# Editing a nanobody against a bacterial PqqD family protein

The surface this nanobody covered on its target, a bacterial PqqD family protein, consisted of an exposed strand edge, the sheet face beside it, and a largely hydrophobic patch where strands met helices.

Target sequence: MAERTQPNKICRPREDLGIERIEDDLLILDKRNQKVHQLNTTASVIWANIIAGQETDGIVREIVETFDISPEVASQDVTRIVDEFCALGLLENPAEHSNH

Starting nanobody: QVQLQESGGGLVQAGGSLRLSCAASGSSISDNAVGWYRQAPGKEREFVAGIFWNGRTNYADSVKGRFTISRDNAKNTVYLQMNSLKPEDTAVYYCAVDLYGAVGTLNLTDDGVDYWGQGTQVTVSS

Computed backbone of the complex, before any changes:
């Protein structure tokens, strides 16, 4: 029986975004929705890890180390910020990228 | 929450200048993106200028080189300096803030804006 790895959370980054780095922050140009977003330092780290294909646990570990906070707080922050990305339409449903 | 109050509008001759203020109360907006929009009679509200927490700015093409957005976080206020004013700049000017915590957003249309001020009238006569 083939072993399946769990994908990133329920959303994946859209491919049609412009990304620019300005010091420690990322700027995202969303031409489709005519919006410009600037991510704070925490959100920028999380976004970069999502782009790199990191799993949720790996992202949480990096946030713990980078910001010296508890894993429970880091997990809550990662969840909240990923939810912000989804609400802003920066991530798309993983089911559309899934090979079933 | 946050309340936004625009001021500084008025009647001015073409070629003149005005400085608009957007004072926020109830919460600090130093970590938020703030935008200025305008609506002329019979037209849709349009983006004019925006500023992010690190000072990065965006301008509509129609105002580039004439308008300057800035912020003073100690006063919890965003400004729009409007120079070389034209009759086409006549509108009600609104400030708006995005309230997401980790992401600052400037909406380049009026769709999706969370909070608006009440507006200040700018009238540019020929």
């Amino acid at each position: 029986m083939a072993e399946r790895t769990q994908p990133n959370k329920i959303c994946r980054p859209r491919e049609d975004l412009g990304i620019e780095r300005i010091e420690d922050d990322l700027l995202i140009l969303d031409k489709r929705n005519q919006k410009v977003h600037q991510l704070n330092t925490t959100a920028s780290v999380i976004w970069a890890n999502i782009i790199a294909g990191q799993e949720t646990d790996g992202i949480v570990r990096e946030i713990v180390e980078t910001f010296d906070i508890s894993p429970e707080v880091a997990s809550q922050d990662v969840t909240r910020i990923v939810d912000e990305f989804c609400a802003l339409g920066l991530l798309e449903n993983p089911a559309e990228h899934s090979n079933h | 929450q946050v309340q936004l109050q625009e001021s500084g509008g008025g009647l001015v001759q073409a070629g003149g200048s005005l400085r608009l203020s957007c004072a926020a109360s109830g919460s600090s907006i130093s970590d938020n993106a703030v935008g200025w929009y305008r609506q002329a009679p019979g037209k849709e509200r349009e983006f004019v200028a925006g500023i992010f927490w690190n000072g990065r700015t965006n301008y509509a093409d129609s105002v580039k080189g004439r308008f300057t957005i800035s912020r003073d976080n100690a006063k919890n206020t965003v400004y729009l300096q409007m120079n070389s004013l034209k009759p086409e700049d006549t509108a009600v000017y609104y400030c708006a803030v995005d309230l997401y915590g980790a992401v600052g957003t400037l909406n380049l249309t009026d769709d999706g804006v969370d909070y608006w001020g009440q507006g200040t009238q700018v009238t540019v006569s020929s």

All structures and outcomes here were computed, and none was confirmed by experiment. Numbering is sequential along each chain and follows no antibody scheme.

The binder's CDR3 ran along target residues Q34 to N40, pairing backbone to backbone, while CDR2 covered the sheet face around target I22, L27 and V36. Each candidate was made from the best design so far, called the baseline, and compared with it.

## Y to W at position 100, L to F at position 106

In CDR3, Y100 rested against target E84 and L88, and L106 formed a backbone hydrogen bond with target V36. These replacements likely made the binder far looser than the baseline. No reliable bound arrangement emerged. Extra bulk may have crowded the loop, though neither change was tested alone.

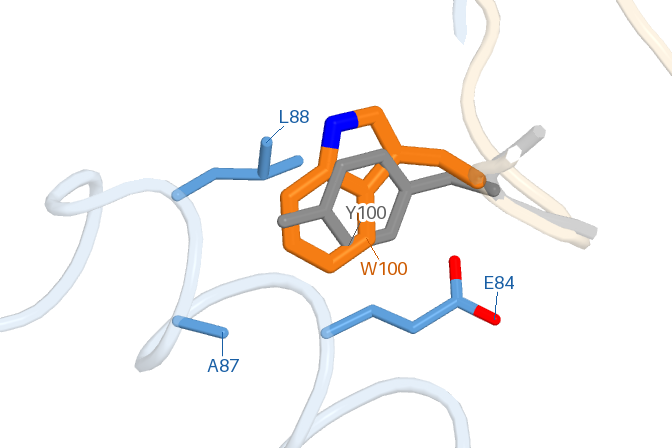
Y to W at position 100, with the old side chain in gray, the new one in orange, and target E84, A87 and L88 in blue. Dashes in these pictures mark polar contacts in a single prediction; the description keeps to bonds found in a majority of the models.

## I to V at position 29

I29, in CDR1, had no consistent contact with the target. With valine there, the binder held the target less firmly in the prediction. V29 made no consistent contact either, so the contacts did not explain the loss.

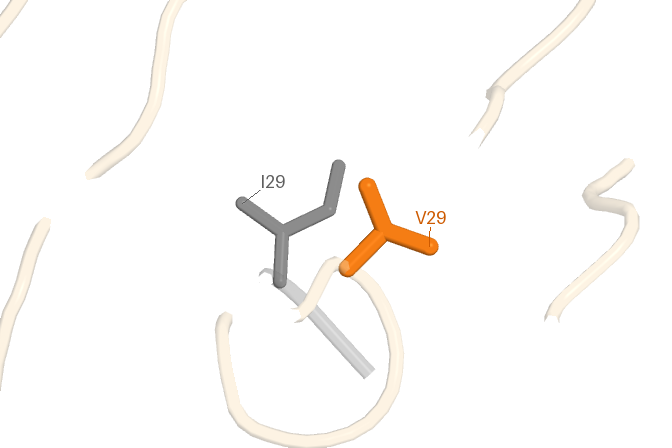
I to V at position 29, with the old binder overlaid on the new pose and no target residue near enough to draw.

## W to S at position 53, G to V at position 104, L to Y at position 108

W53 in CDR2 covered target Q38, L39 and N40. In CDR3, G104 paired with the backbone of target Q38, while L108 paired with that of Q34 and lay against Q34 and V36. With all three replacements in place, the binder was predicted to underperform the baseline.

V104 and Y108 preserved their predecessors' contacts, but S53 only grazed Q38. Elsewhere, binder Y100 left target E84 and L88, binder V103 reached E84, and binder N107 traded its hydrogen bond to target K35 for simple packing. This suggested a shift in CDR3 that could not be traced to one replacement.

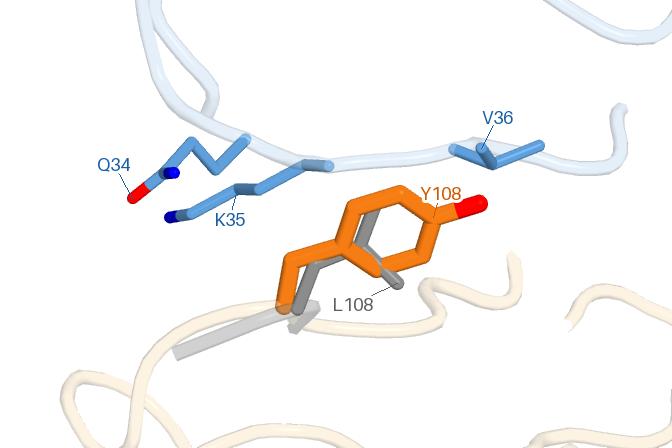
L to Y at position 108, beside target Q34, K35 and V36.

## F to L at position 52, A to V at position 102

F52 in CDR2 sat on target L27, V36 and Q38. A102 in CDR3 touched target I81, and its backbone hydrogen-bonded to N40 and E84. In this variant, the binder's predicted hold was much weaker, and the complex became uncertain. Losing the flat ring, forcing a branched side chain into alanine's space, or both could have been responsible.

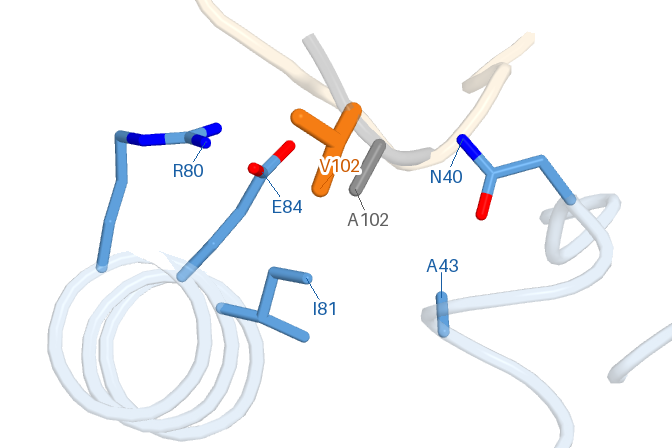
A to V at position 102, among target N40, A43, R80, I81 and E84.

## G to L at position 104

This candidate changed only G104, the backbone partner of target Q38. Leucine likely made the binder much looser than the baseline, and left it without a dependable placement. Glycine needs little room and allows unusual backbone angles, and either property may have helped the strands pair.

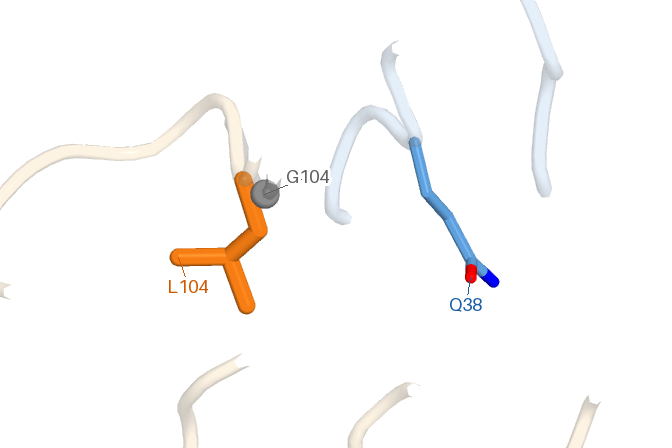
G to L at position 104, next to target Q38.

## R to Y at position 56, A to L at position 102, G to T at position 104

R56 in CDR2 formed a salt bridge with target E20 and lay across I22 and L27. Binder A102 contacted target N40, I81 and E84, and G104 paired with target Q38. With these replacements, the modelled binder held the target far less firmly. Its position was too uncertain to read contacts from. Enlarging two small strand-pairing residues was a plausible cause, but the effects were not separated.

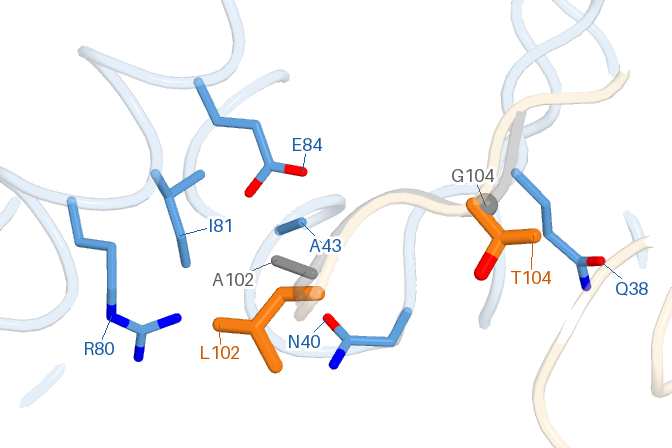
A to L at position 102 and G to T at position 104, with target Q38, N40, A43, R80, I81 and E84.

## G to T at position 104

Here threonine replaced the glycine opposite target Q38 with no other change. With it in place, the binder was predicted to fall far short of the baseline, and no convincing complex formed. This replacement was therefore enough to cause a large loss, perhaps by crowding or straining the strand. Similarly shaped valine had kept the backbone bond in an earlier, weaker candidate, so side chains were not strictly excluded.

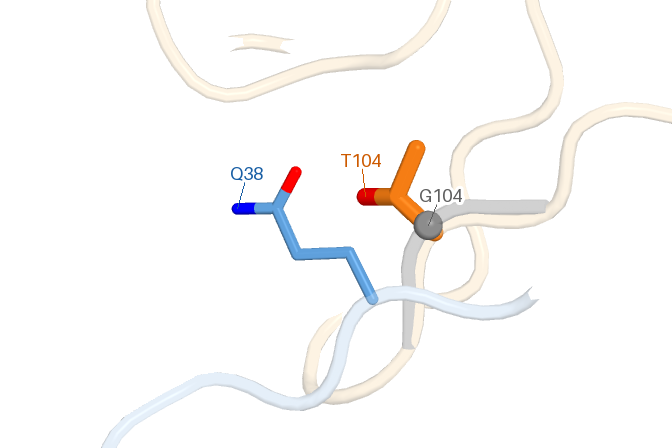
G to T at position 104, next to target Q38.

## W to S at position 53, V to I at position 103

Binder W53 lay over target Q38, L39 and N40, and binder V103 pointed between strand and helix, touching target H37, L39, F85 and L88. In this variant, the computed hold was stronger, and it became the baseline.

I103 contacted H37, E84, F85 and L88. S53 only brushed Q38, but its neighbour N54 now packed there. Isoleucine's extra carbon may have filled the hydrophobic hollow better, while removing tryptophan may have let CDR2 settle. Neither could be credited alone.

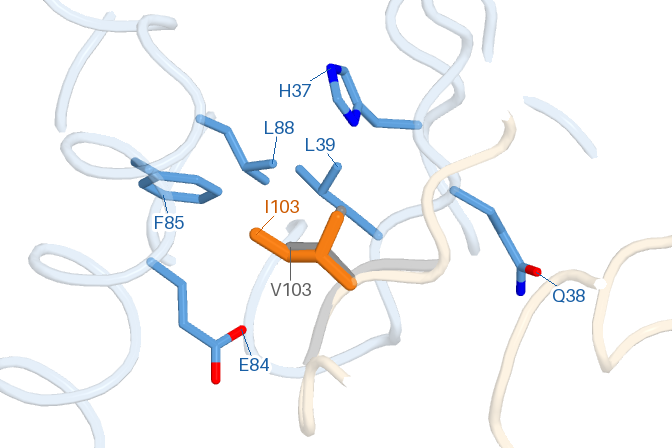
V to I at position 103, among target H37, Q38, L39, E84, F85 and L88.

## N to L at position 107

N107 in CDR3 hydrogen-bonded to target K35. Leucine likely made this a far looser binder than the new baseline, with no trustworthy bound structure. Leucine is close to asparagine in size, but its side chain cannot hydrogen-bond, so polarity probably mattered for the contact or for the loop's shape.

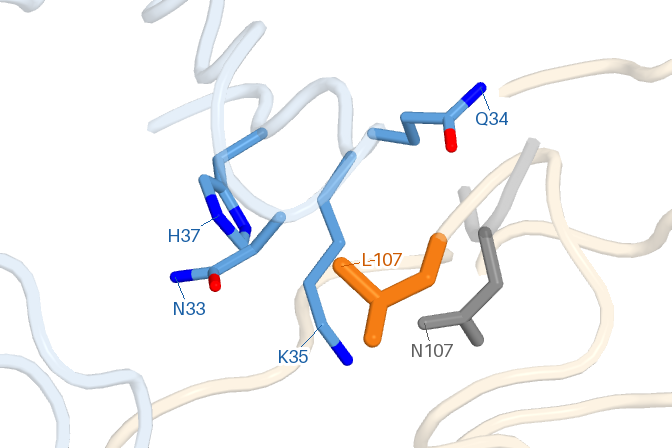
N to L at position 107, overlaid on the earlier design's pose, with target N33, Q34, K35 and H37.

## F to S at position 52, T to Q at position 105

Binder F52 rested on target V36 and Q38. T105 in CDR3 touched target K35 and H37 and hydrogen-bonded to the histidine. With both replaced, the binder was predicted to hold the target much less firmly, and it could not be placed reliably. Serine removed a broad hydrophobic surface, and glutamine may have been too long to reproduce threonine's bond. Either could have explained the loss.

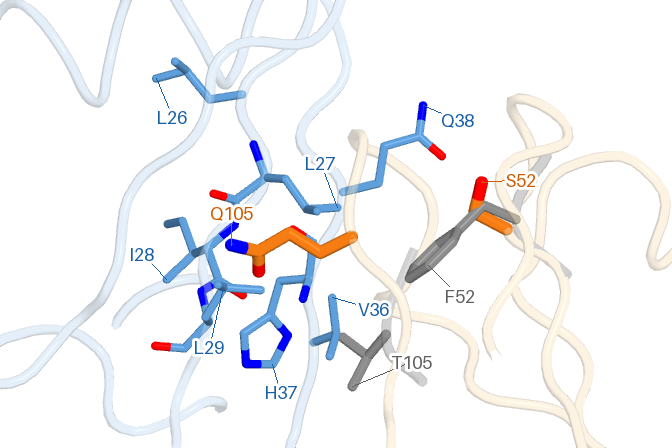
T to Q at position 105 and F to S at position 52, overlaid on the earlier design's pose, with target residues including L27, V36, H37 and Q38.

## N to H at position 54

N54 in CDR2 leaned on target Q38. With histidine in place, the binder underperformed the baseline by a wide predicted margin. Yet H54 kept that packing and formed hydrogen bonds to target D25 and Q38. The contacts did not account for the result, a reminder that added hydrogen bonds need not improve a design.

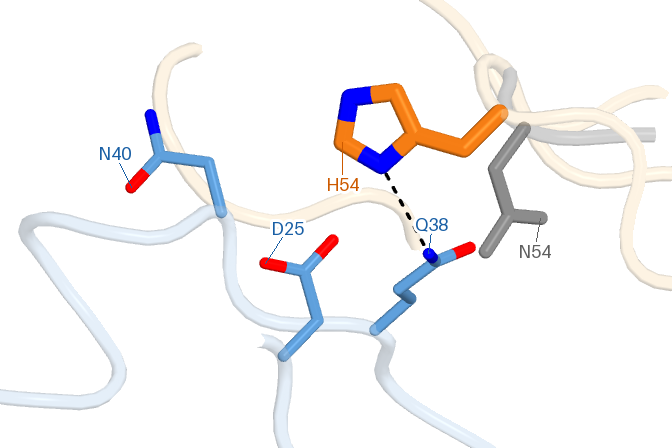
N to H at position 54, near target D25, Q38 and N40.

## R to Y at position 56, N to L at position 58, D to N at position 98

Binder R56 paired its charge with target E20 and touched I22 and L27. Neither N58 in CDR2 nor D98 in CDR3 had a lasting target contact. In this variant, the predicted hold was stronger, and all three replacements were carried forward.

Y56 gave up the salt bridge but stayed on I22 and L27, L58 reached target V36, and N98 remained out of contact. Broader hydrophobic coverage of the sheet face was a reasonable explanation, although removing the charge at position 98 could also have contributed.

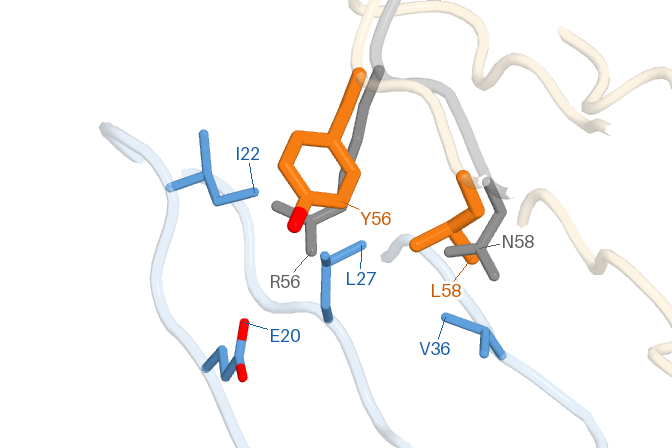
R to Y at position 56 and N to L at position 58, with target E20, I22, L27 and V36.

## Y to G at position 100

In this baseline, binder Y100 touched target L88. Glycine likely made the binder tighter, and the replacement was kept. G100 had no persistent contact of its own, but binder I103 now reached target L39. Removing the ring or freeing the backbone may have let the isoleucine seat more fully.

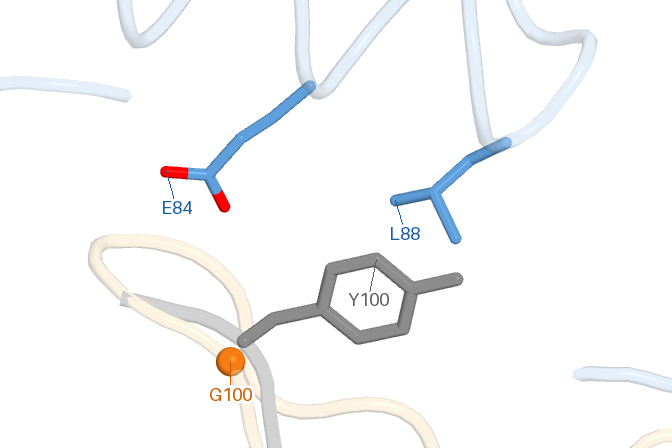
Y to G at position 100, near target E84 and L88.

## L to P at position 99

L99 in CDR3 made no regular contact with the target. With proline, the modelled binder held the target about as firmly, and the baseline was retained. P99 also stayed off the target, and the loop apparently tolerated its restricted backbone.

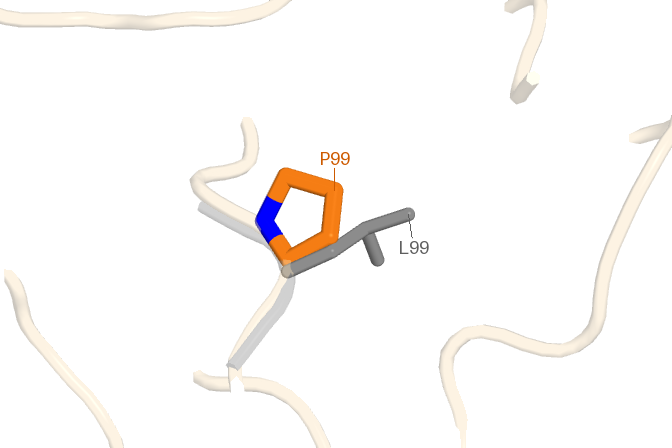
L to P at position 99, with no target residue close enough to show.

## I to M at position 103, L to K at position 106

Binder I103 nestled among target H37, L39, E84, F85 and L88, and L106 paired with the backbone of target V36. With both replacements in place, the binder was predicted to underperform the baseline badly. No well-defined complex remained. Flexible methionine may have fitted the hollow poorly, or lysine's charge may have disturbed the paired strand.

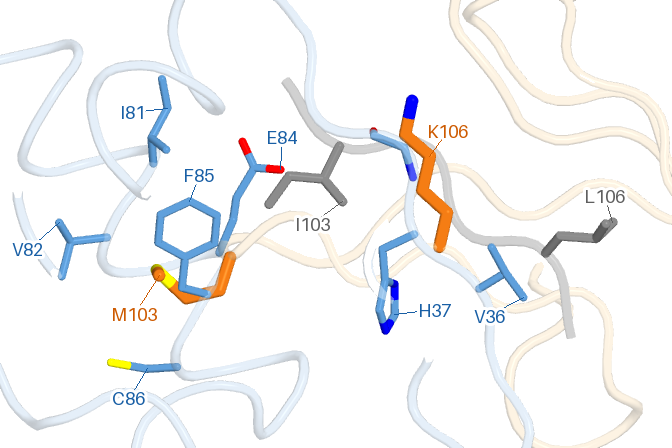
I to M at position 103 and L to K at position 106, overlaid on the earlier design's pose, with target residues including V36, H37, I81, E84 and F85.

## Y to F at position 56, G to S at position 104, G to N at position 112

Binder Y56 covered target I22 and L27, G104 paired with target Q38, and G112 in CDR3 skimmed target K35. In this variant, the predicted hold was essentially unchanged, so the baseline stayed. Each new residue kept the old contacts. The tyrosine hydroxyl appeared dispensable, and small serine seemed acceptable at position 104, at least in this combination.

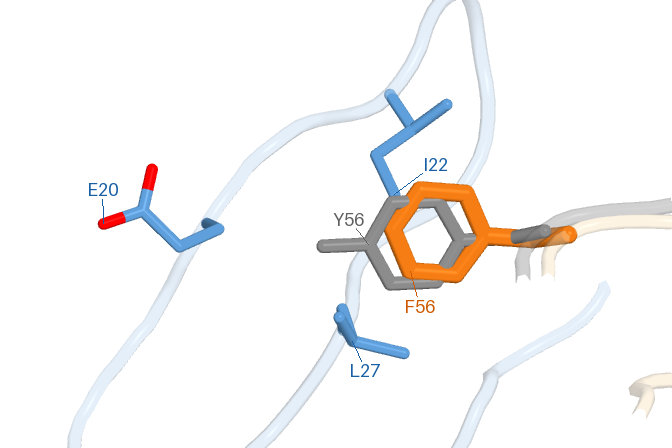
Y to F at position 56, beside target E20, I22 and L27.

## F to Y at position 52, G to D at position 104, L to R at position 108

Binder F52 lay on target L27, V36 and Q38, and G104 paired with Q38. Binder L108 bonded to the backbone of target Q34 and packed against Q34 and V36. These replacements likely made the binder far looser than the baseline.

Y52 hydrogen-bonded to the V36 backbone and still touched Q38, but lost its packing against L27 and V36. D104 kept its backbone bond, whereas R108 retained only packing against Q34. Binder S53 also lost a hydrogen bond it had by then formed with Q38. Adding polar groups over a hydrophobic surface probably hurt, though no single replacement was isolated.

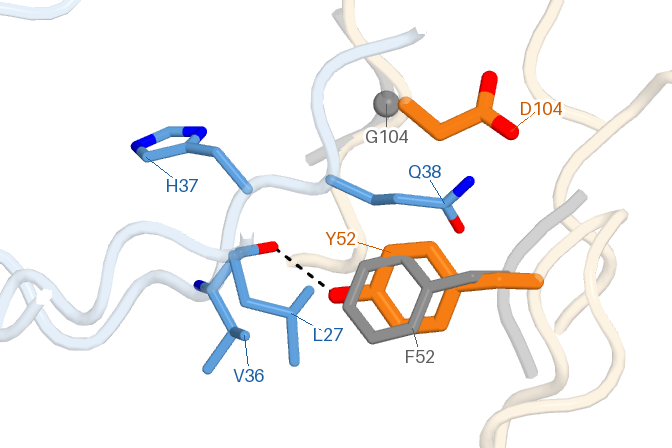
F to Y at position 52 and G to D at position 104, with target L27, V36, H37 and Q38.

## The resulting design

The best design was the baseline established by Y to G at position 100. It also carried W to S at position 53, R to Y at 56, N to L at 58, D to N at 98 and V to I at 103. It was predicted to bind far better than the start, with a confidently modelled interface.

Final sequence: QVQLQESGGGLVQAGGSLRLSCAASGSSISDNAVGWYRQAPGKEREFVAGIFSNGYTLYADSVKGRFTISRDNAKNTVYLQMNSLKPEDTAVYYCAVNLGGAIGTLNLTDDGVDYWGQGTQVTVSS

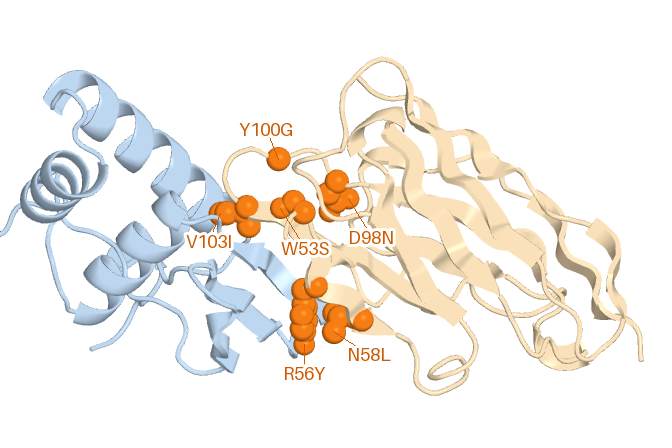
The whole final complex, with the target in pale blue, the binder in pale orange, and side chains that differ from the start as orange spheres.

## What this target wanted from a binder

The predictions favored a CDR3 strand whose backbone at positions 102, 104, 106 and 108 paired with target N40, Q38, V36 and Q34. Along it, the best design had small alanine at 102, branched hydrophobic isoleucine at 103, glycine at 104, and leucines at 106 and 108. Short polar T105 and N107 supplied hydrogen bonds to target H37 and K35. Just before the strand, glycine was preferred to tyrosine at 100.

In CDR2, the predictions favored hydrophobic cover for target I22, L27 and V36, provided by phenylalanine at 52, an aromatic ring at 56 and leucine at 58. Small polar S53 and N54 met target Q38 and D25, and the salt bridge to target E20 was not required.

The clearest replacements to avoid, each unfavorable on its own in the predictions, were leucine or threonine at 104, leucine at 107, histidine at 54 and, less severely, valine at 29. Replacing F52, enlarging A102 or putting a positive charge at 106 or 108 also looked risky, although that evidence came only from combined replacements.